Editing a nanobody against a RelE/StbE family toxin

The target was an addiction module toxin of the RelE/StbE family, from Pseudomonadota.

Target sequence: MKLVWSRFALSDRDSIFSYIEAENPRAAVHVDEQIANAARRLLDFPDSGRPGRVAGTRELVIPRTSYVAAYLVDGDTVRILRVLHGAQMWPDEVTNDD

Starting nanobody, numbered sequentially along the chain: QVQLVETGGGLVQPGGSLRLSCTASGFTSRYLLMTWYRQAPGKQRELVAVILSDGDTTNYTDSVRGRFTISRDNTKNMVYLQMNSLKPEDTAVYYCNVNNSGSWGQGTQVTVSS

This is the structural model for those sequences.
């Protein structure tokens, strides 16, 4: 299995990092590491997320954070589509762009 | 405030190559994400390539995939864009950015014409 990050998911990680870094640089690094580690575990357990709000997607709660990764499985590829705060407005669609 | 300086643009024939460089200064900590954007006349600025601080996690817009390579030097806060097999549609001003800084440099003009 391969792990691929959409450019939107990478932009989400950057925004999360910058938001947390303003208050606590060490926490920003830790949260980003948790996001990356949770996504890597999908390579072993691709169905461990719940069915997503957008049809055809799945959602993985990032442990010990308030963030959720939206992803899909396409053949042997896990594609992370977005990383959003659980309380944020979820987009009406999540594109498989990239 | 972050200052961004793009260099390496120029005039090149189709099929040619250019290497862009960008220096980020005014803040010494490591940046998580470095990006290249481009803007053609009359068009919106579009994302071209991204690279994470690990130097290995990258993504590209579809129109440049396989032709462009992003890289970075974390010790110098520099990001690079190697552009191969250039096409006329790659003609634009190229900009770098870091960590959604909201600051933009002057950019570097890339012109691909026969």
């Amino acid at each position: 299995m391969k792990l691929v990050w959409s450019r939107f998911a990478l932009s989400d990680r950057d925004s999360i990092f910058s938001y947390i870094e303003a208050e606590n640089p060490r926490a920003a690094v830790h949260v980003d590491e948790q996001i990356a580690n949770a996504a890597r575990r999908l390579l072993d357990f691709p169905d461990s997320g719940r069915p997503g709000r957008v049809a055809g997607t799945r959602e993985l709660v990032i442990p010990r954070t308030s963030y959720v990764a939206a992803y899909l499985v396409d053949g042997d590829t896990v594609r992370i589509l977005r990383v959003l705060h659980g309380a944020q407005m979820w987009p009406d669609e999540v594109t498989n762009d990239d | 405030q972050v200052q961004l300086v793009e260099t390496g643009g120029g005039l090149v024939q189709p099929g040619g190559s250019l290497r862009l460089s960008c220096t980020a200064s005014g803040f010494t900590s490591r940046y998580l994400l470095m990006t290249w954007y481009r803007q053609a006349p009359g068009k919106q600025r579009e994302l071209v390539a991204v690279i994470l601080s690990d130097g290995d996690t990258t993504n590209y817009t579809d129109s440049v995939r396989g032709r462009f390579t992003i890289s970075r030097d974390n010790t110098k806060n520099m990001v690079y864009l190697q552009m191969n097999s250039l096409k006329p549609e790659d003609t634009a001003v190229y900009y770098c950015n870091v960590n959604n800084s909201g600051s933009w440099g002057q950019g570097t003009q890339v012109t691909v014409s026969s």

All structures and binding changes here came from a computational model judging predicted interfaces, not from measurements.

The first candidate was S29R+L32Y+V50I, which was expected to increase binding relative to the starting design. In the binder's CDR1, S29 had made no steady contact, whereas arginine reached target E21 and formed a salt bridge. Binder L32 had rested against target D14, F17 and D32. Tyrosine kept those contacts, added packing on R13 and hydrogen bonded to target R13 and D32, a good use of a ring with a polar tip. In CDR2, V50 had only grazed target L10, while the larger isoleucine packed against R7 and L10. Binder N100 lost a hydrogen bond to target D14. No single edit could take the credit, and all three went into the parent sequence, the running best on which later candidates were built.

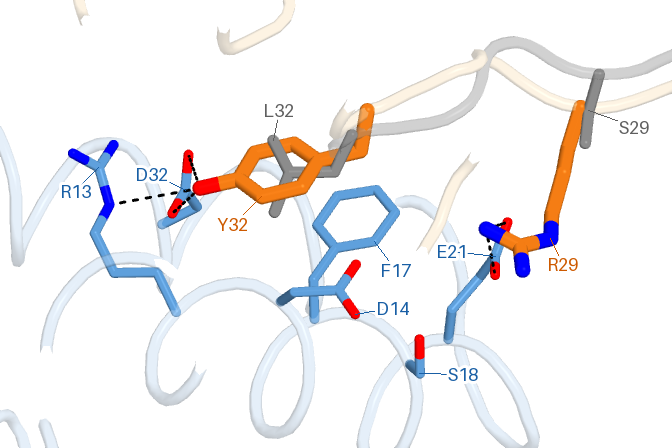
L32Y and S29R near target R13, D14, F17, E21 and D32, with old side chains gray, new ones orange and target residues blue. Only one of the repeated predictions is pictured each time, with dashes for its possible hydrogen bonds; the text follows the consensus of the predictions, so the two can differ.

The candidate containing N59D was predicted to bind far more loosely than the parent sequence. Binder N59, in CDR2, had hydrogen bonded to the target backbone at W5 and D98 and packed against R7. With aspartate, the model could not place the binder reliably. Aspartate has nearly the same shape but swaps a hydrogen bond donor for a negative charge, which may have suited neither the backbone nor the nearby acidic D98.

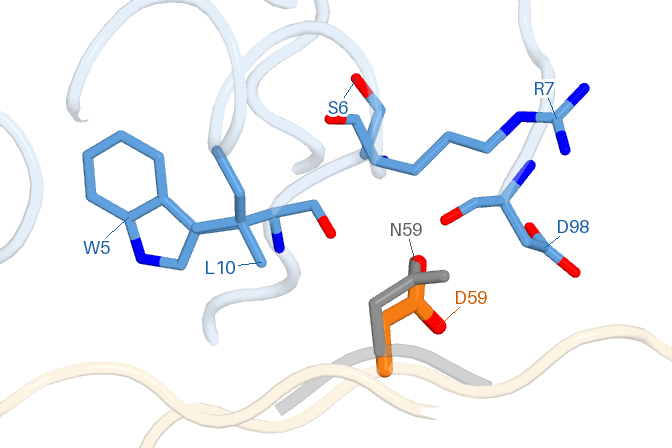
N59D laid onto the parent sequence's pose, near target W5, S6, R7, L10 and D98.

Given R29S+Y32F+L33F, predicted binding dropped sharply, and no trustworthy complex emerged. These CDR1 edits removed the arginine that paired with target E21, took away the hydroxyl of binder Y32, and put a bulky ring where L33 had lain against target D14. Lost polar contacts and crowding were both plausible causes, but they could not be separated.

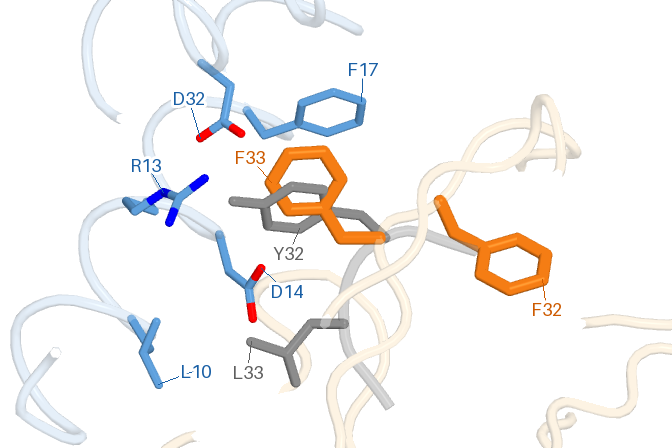
Y32F and L33F near target L10, R13, D14, F17 and D32.

For N100G, the model indicated impaired binding. Binder N100, in CDR3, had only brushed target S11 and D14, and glycine made no lasting contact. Binder L33 gained packing on target L10, but Y32 lost its packing on R13. The asparagine may have helped hold the neighboring loops in position, a job that flexible glycine would do poorly.

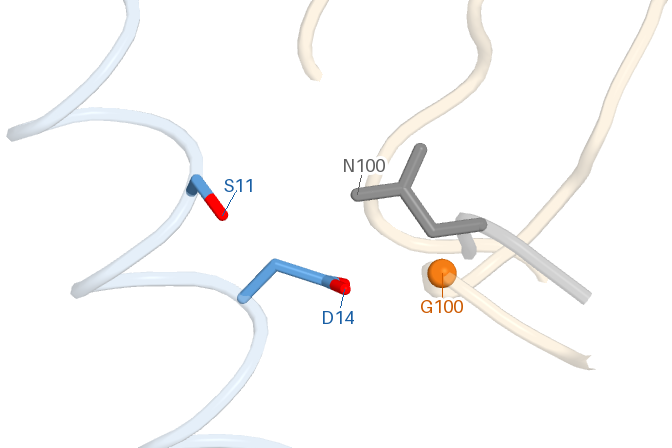
N100G near target S11 and D14.

The thing to know about Y32W+L52D+N59D was that it greatly weakened the predicted interaction. The binding arrangement became uncertain. Tryptophan replaced the tyrosine's hydroxyl-tipped ring with a larger one, and aspartate put a charge where binder L52, in CDR2, had touched the hydrophobic target L10. Since N59D had been very damaging alone, this candidate said little about the other two edits.

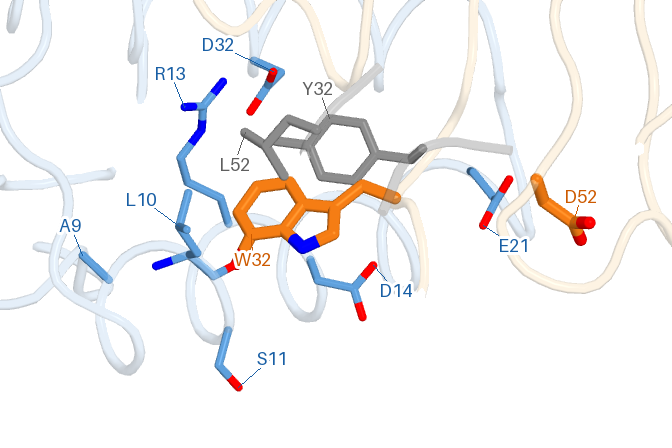
Y32W and L52D near target L10, S11, R13, D14 and D32.

With Y32D, binding was expected to fall far below that of the parent sequence, and the model found no convincing pose. Aspartate lacked the ring that had spread across target R13, D14, F17 and D32. It also brought a negative charge toward the target's acidic D14 and D32, which probably outweighed any attraction to R13.

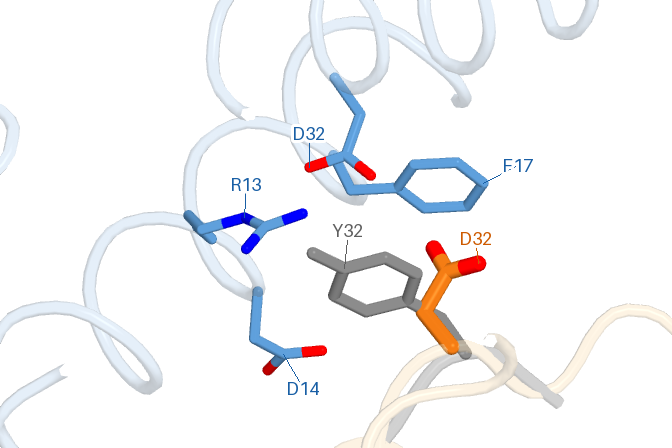
Y32D laid onto the parent sequence's pose, near target R13, D14, F17 and D32.

The sequence containing L33Y+I50E+L52W bound much more loosely in the model, with no dependable placement on the target. Binder L33 had packed against target D14, I50 against R7 and L10, and L52 against L10. Large aromatics and a charge in place of these aliphatic side chains may have overfilled the site and spoiled the nonpolar contact around L10, though no one edit could be blamed.

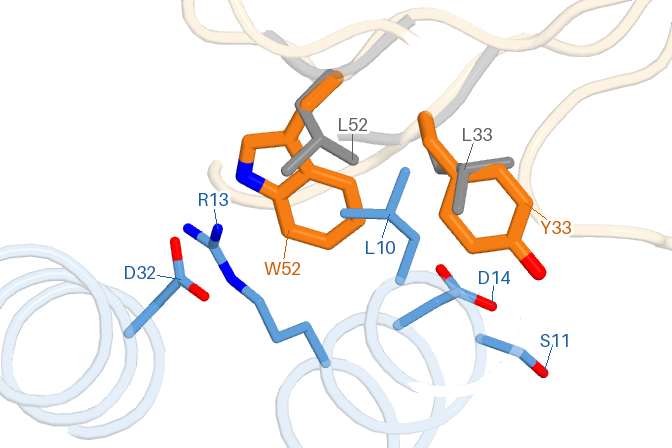
L33Y and L52W laid onto the parent sequence's pose, near target L10, S11, R13, D14 and D32.

Predicted binding fell steeply with Y32F+I50T+T57P, and the pose was again unresolved. Phenylalanine could not supply the tyrosine's side-chain hydrogen bonds to target R13 and D32. Threonine offered target R7 and L10 a smaller, more polar partner than I50. Proline could have distorted CDR2 where binder T57 had leaned on target W5. Both candidates carrying Y32F had other edits too, so the value of the hydroxyl alone remained open.

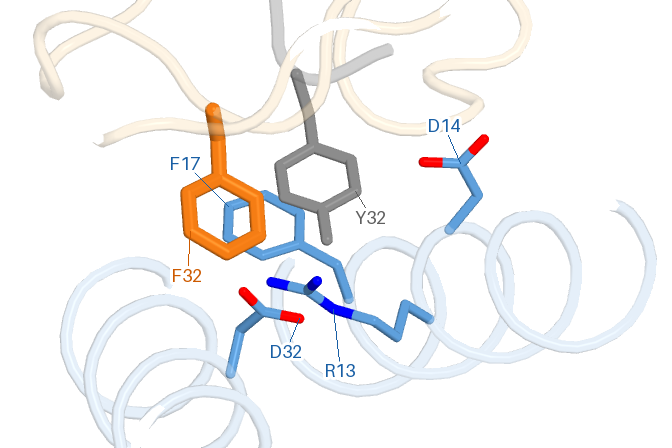
Y32F near target R13, D14, F17 and D32.

The model's verdict on I50V was severely impaired binding. Undoing this one earlier edit shortened the side chain that had packed against target R7 and L10, and the binder no longer docked convincingly. That suggested isoleucine's extra carbon filled useful space. The starting design had formed a modelled interface with valine here, so the size of the penalty probably depended on the surrounding sequence.

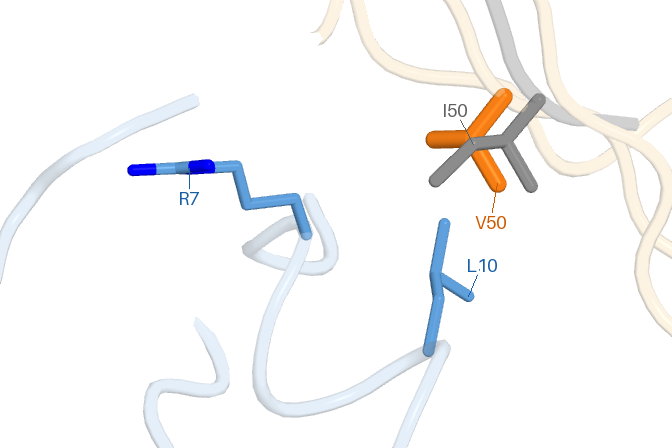
I50V near target R7 and L10.

R30K weakened the predicted interaction. Binder R30, in CDR1, had lightly touched target F17, while lysine lightly touched E21 instead, and binder Y32 lost its packing on target D14. The charge was unchanged, so arginine's shape may have helped seat the loop, but such faint contacts were not a full explanation.

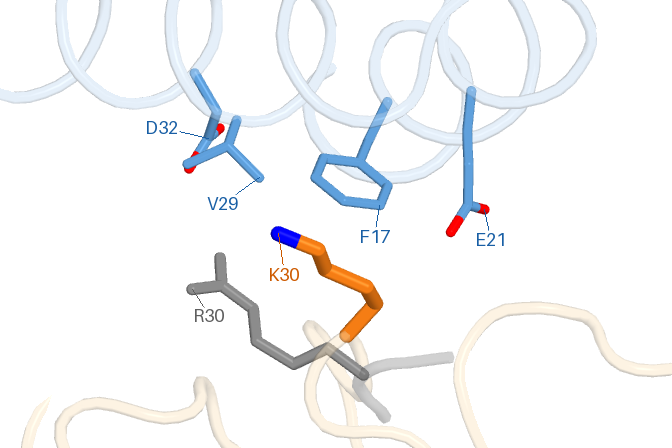
R30K near target F17, E21, V29 and D32.

Once Y32K was introduced, binding was expected to decrease greatly, and the model settled on no reliable pose. Lysine might have seemed a match for the target's acidic D14 and D32, but target R13 sat in the same patch, and a flexible chain could not reproduce a flat ring against F17. With both charges having fared badly, the patch appeared to need shape and packing more than charge.

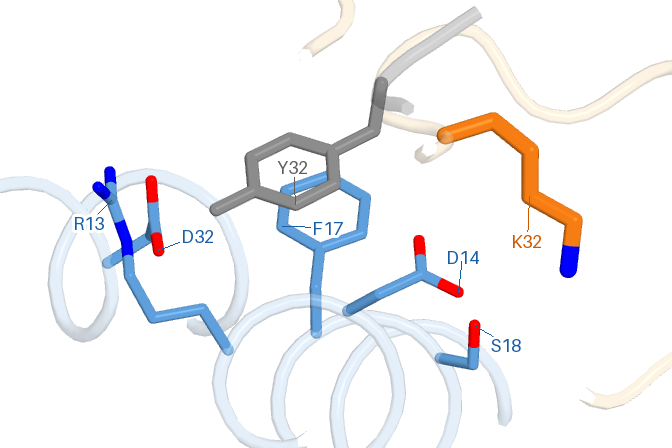
Y32K near target R13, D14, F17, S18 and D32.

The sequence containing N99D was predicted to hold the target far more loosely. Binder N99, in CDR3, had made only glancing contact with target D14, yet the variant had no credible docked structure. Repulsion between the two aspartates was the likely reason. Even a marginal contact position could matter once it carried a charge.

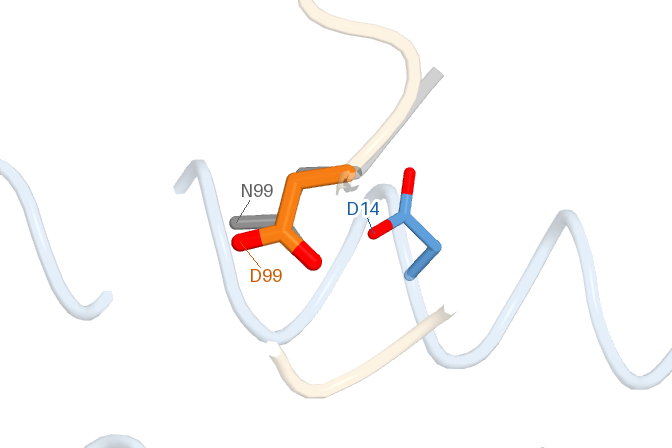
N99D laid onto the parent sequence's pose, near target D14.

Given N59H, modelled binding dropped a long way, leaving the binder's placement in doubt. Histidine can both donate and accept hydrogen bonds, but its ring probably could not match the geometry with which binder N59 had met the target backbone at W5 and D98 while fitting against R7.

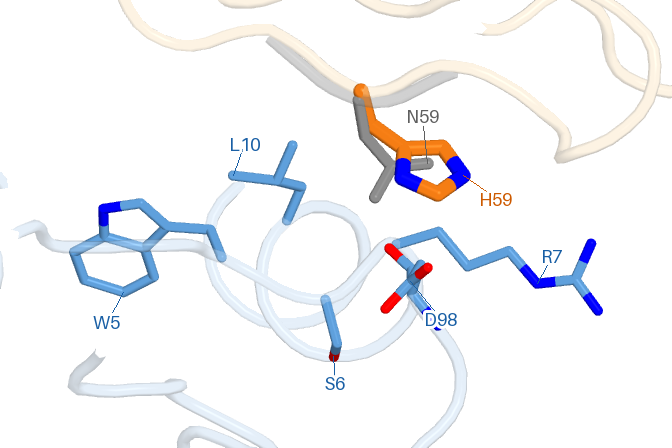
N59H laid onto the parent sequence's pose, near target W5, S6, R7, L10 and D98.

For N59K, the model reported heavily impaired binding and no secure pose. Lysine was longer than the asparagine that had bonded to the target backbone, and it put a positive charge near target R7. Acidic, aromatic and basic replacements had now all fared badly, which pointed to a need for a small neutral amide at binder position 59.

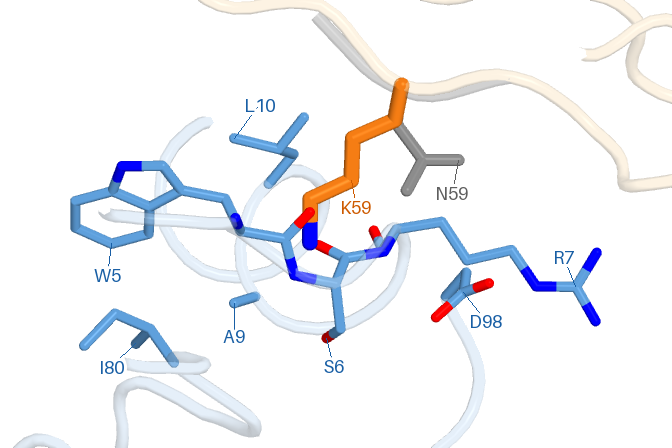
N59K laid onto the parent sequence's pose, near target W5, S6, R7, L10 and D98.

The thing to know about N99Q was that it strengthened the predicted interaction. Where binder N99 had just skimmed target D14, glutamine packed against it, and binder N100 gained a hydrogen bond to target S18. The extra methylene seemed to give useful reach without the negative charge of N99D. N99Q was carried into the parent sequence.

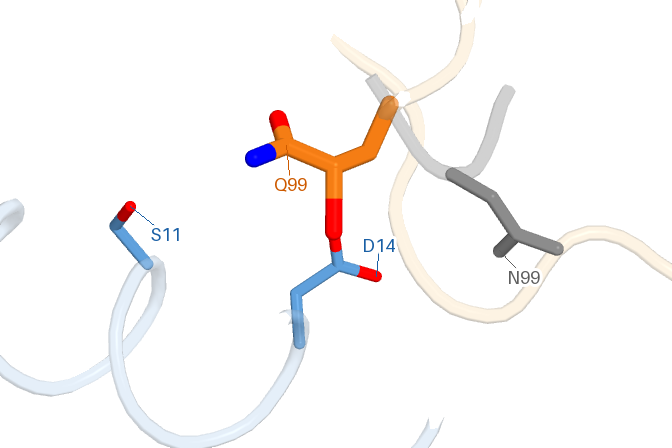
N99Q near target S11 and D14.

With Y32A made in this updated parent sequence, binding was expected to decrease drastically, and no well-defined complex was found. Alanine removed both the ring that had covered target R13, D14, F17 and D32 and the hydroxyl available for hydrogen bonding. As it added neither charge nor bulk, the result suggested that the tyrosine's own contacts were needed.

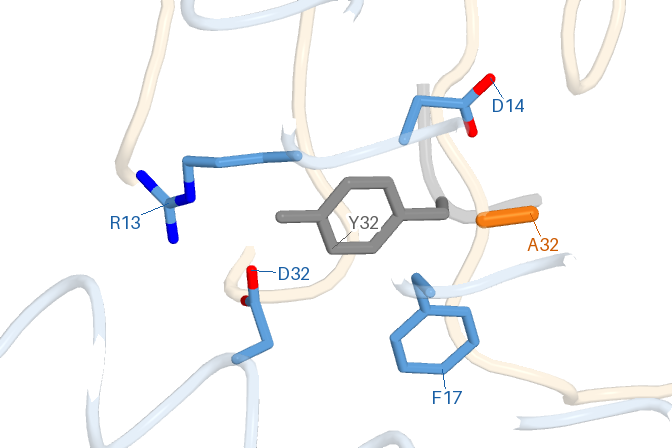
Y32A near target R13, D14, F17 and D32.

The sequence containing I50V, this time alongside Q99, again bound far more loosely in the model and could not be docked with confidence. The gain in CDR3 evidently did not make up for trimming the side chain that met target R7 and L10.

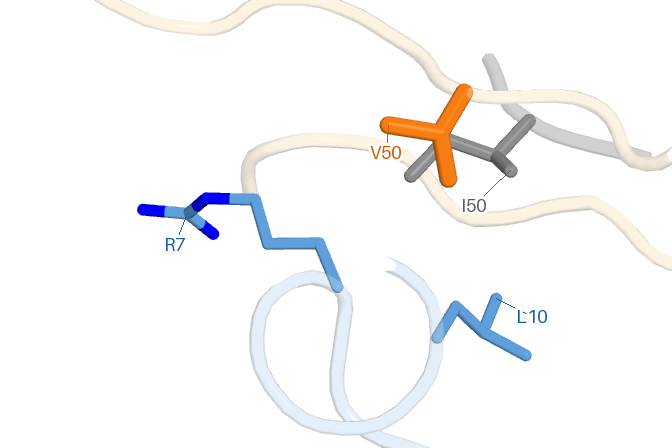
I50V near target R7 and L10.

Given L52I, predicted binding rose greatly. Binder L52 had packed against target L10, whereas isoleucine only lightly touched L10 and R13, so the contacts did not explain the gain. Isoleucine keeps leucine's size and hydrophobicity but branches closer to the backbone, which might have steadied CDR2 or let its neighbors sit better. L52I joined the parent sequence.

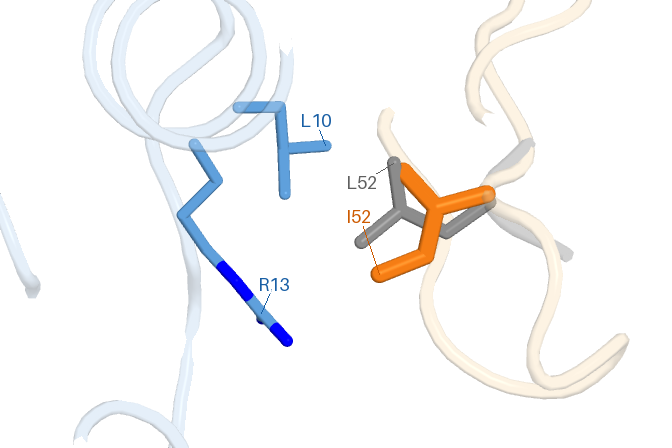
L52I near target L10 and R13.

The model's result for Y32S was strongly impaired binding, with no believable pose. Serine kept a hydroxyl, but probably on too short a stalk to reach target R13 and D32 as binder Y32 had, and it offered no ring to lay against D14 and F17. The parent sequence stayed as it was.

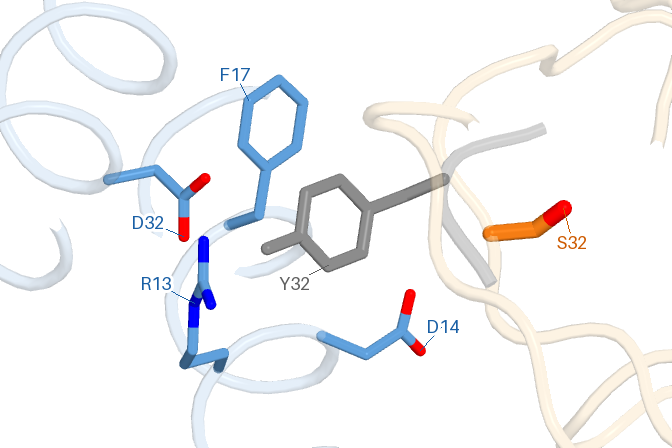
Y32S near target R13, D14, F17 and D32.

The best design overall carried S29R+L32Y+V50I+L52I+N99Q. It was predicted to bind far better than the starting nanobody, with a confidently modelled interface.

Final sequence: QVQLVETGGGLVQPGGSLRLSCTASGFTRRYYLMTWYRQAPGKQRELVAIIISDGDTTNYTDSVRGRFTISRDNTKNMVYLQMNSLKPEDTAVYYCNVQNSGSWGQGTQVTVSS

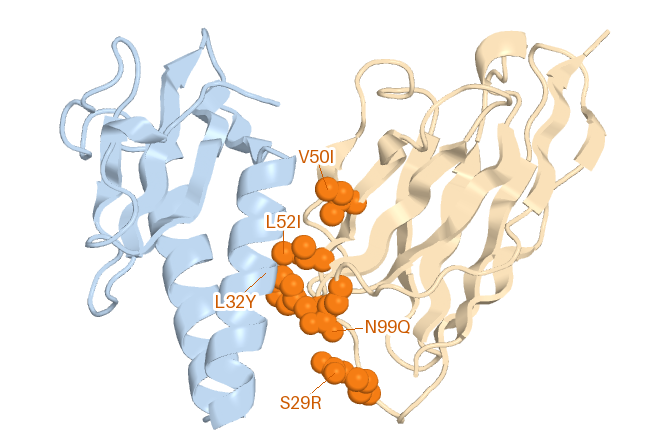
The whole final complex, with the target pale blue, the binder pale orange and the side chains that differ from the start as orange spheres.

For this target, the predictions favored covering the helical surface formed by R7, L10, R13, D14, F17, S18 and D32, along with the strand residue W5. Tyrosine at binder position 32 was central, packing across target R13, D14, F17 and D32 and hydrogen bonding to R13 and D32. Around target R7 and L10, the model preferred medium-sized aliphatic side chains: isoleucine at binder 50 and 52, supported by L33 against L10 and D14 and framework L47 against R7. Neutral polar residues completed the interface, with binder T57 against target W5, N59 bonded to the W5 backbone, and Q99 packed on D14 and bonded to S18. Arginine at binder 30 and asparagine at 100 were each preferred to the one alternative tried. Binder R29 was retained, but it was never tested alone and its salt bridge was not among the final design's main contacts.

The predictions argued against small or charged residues at binder 32, shortening I50, replacing N59, and placing an acid near target D14. Large aromatics at binder 33 or 52 and proline at 57 appeared only in poorly performing combinations, so the case against them was less certain.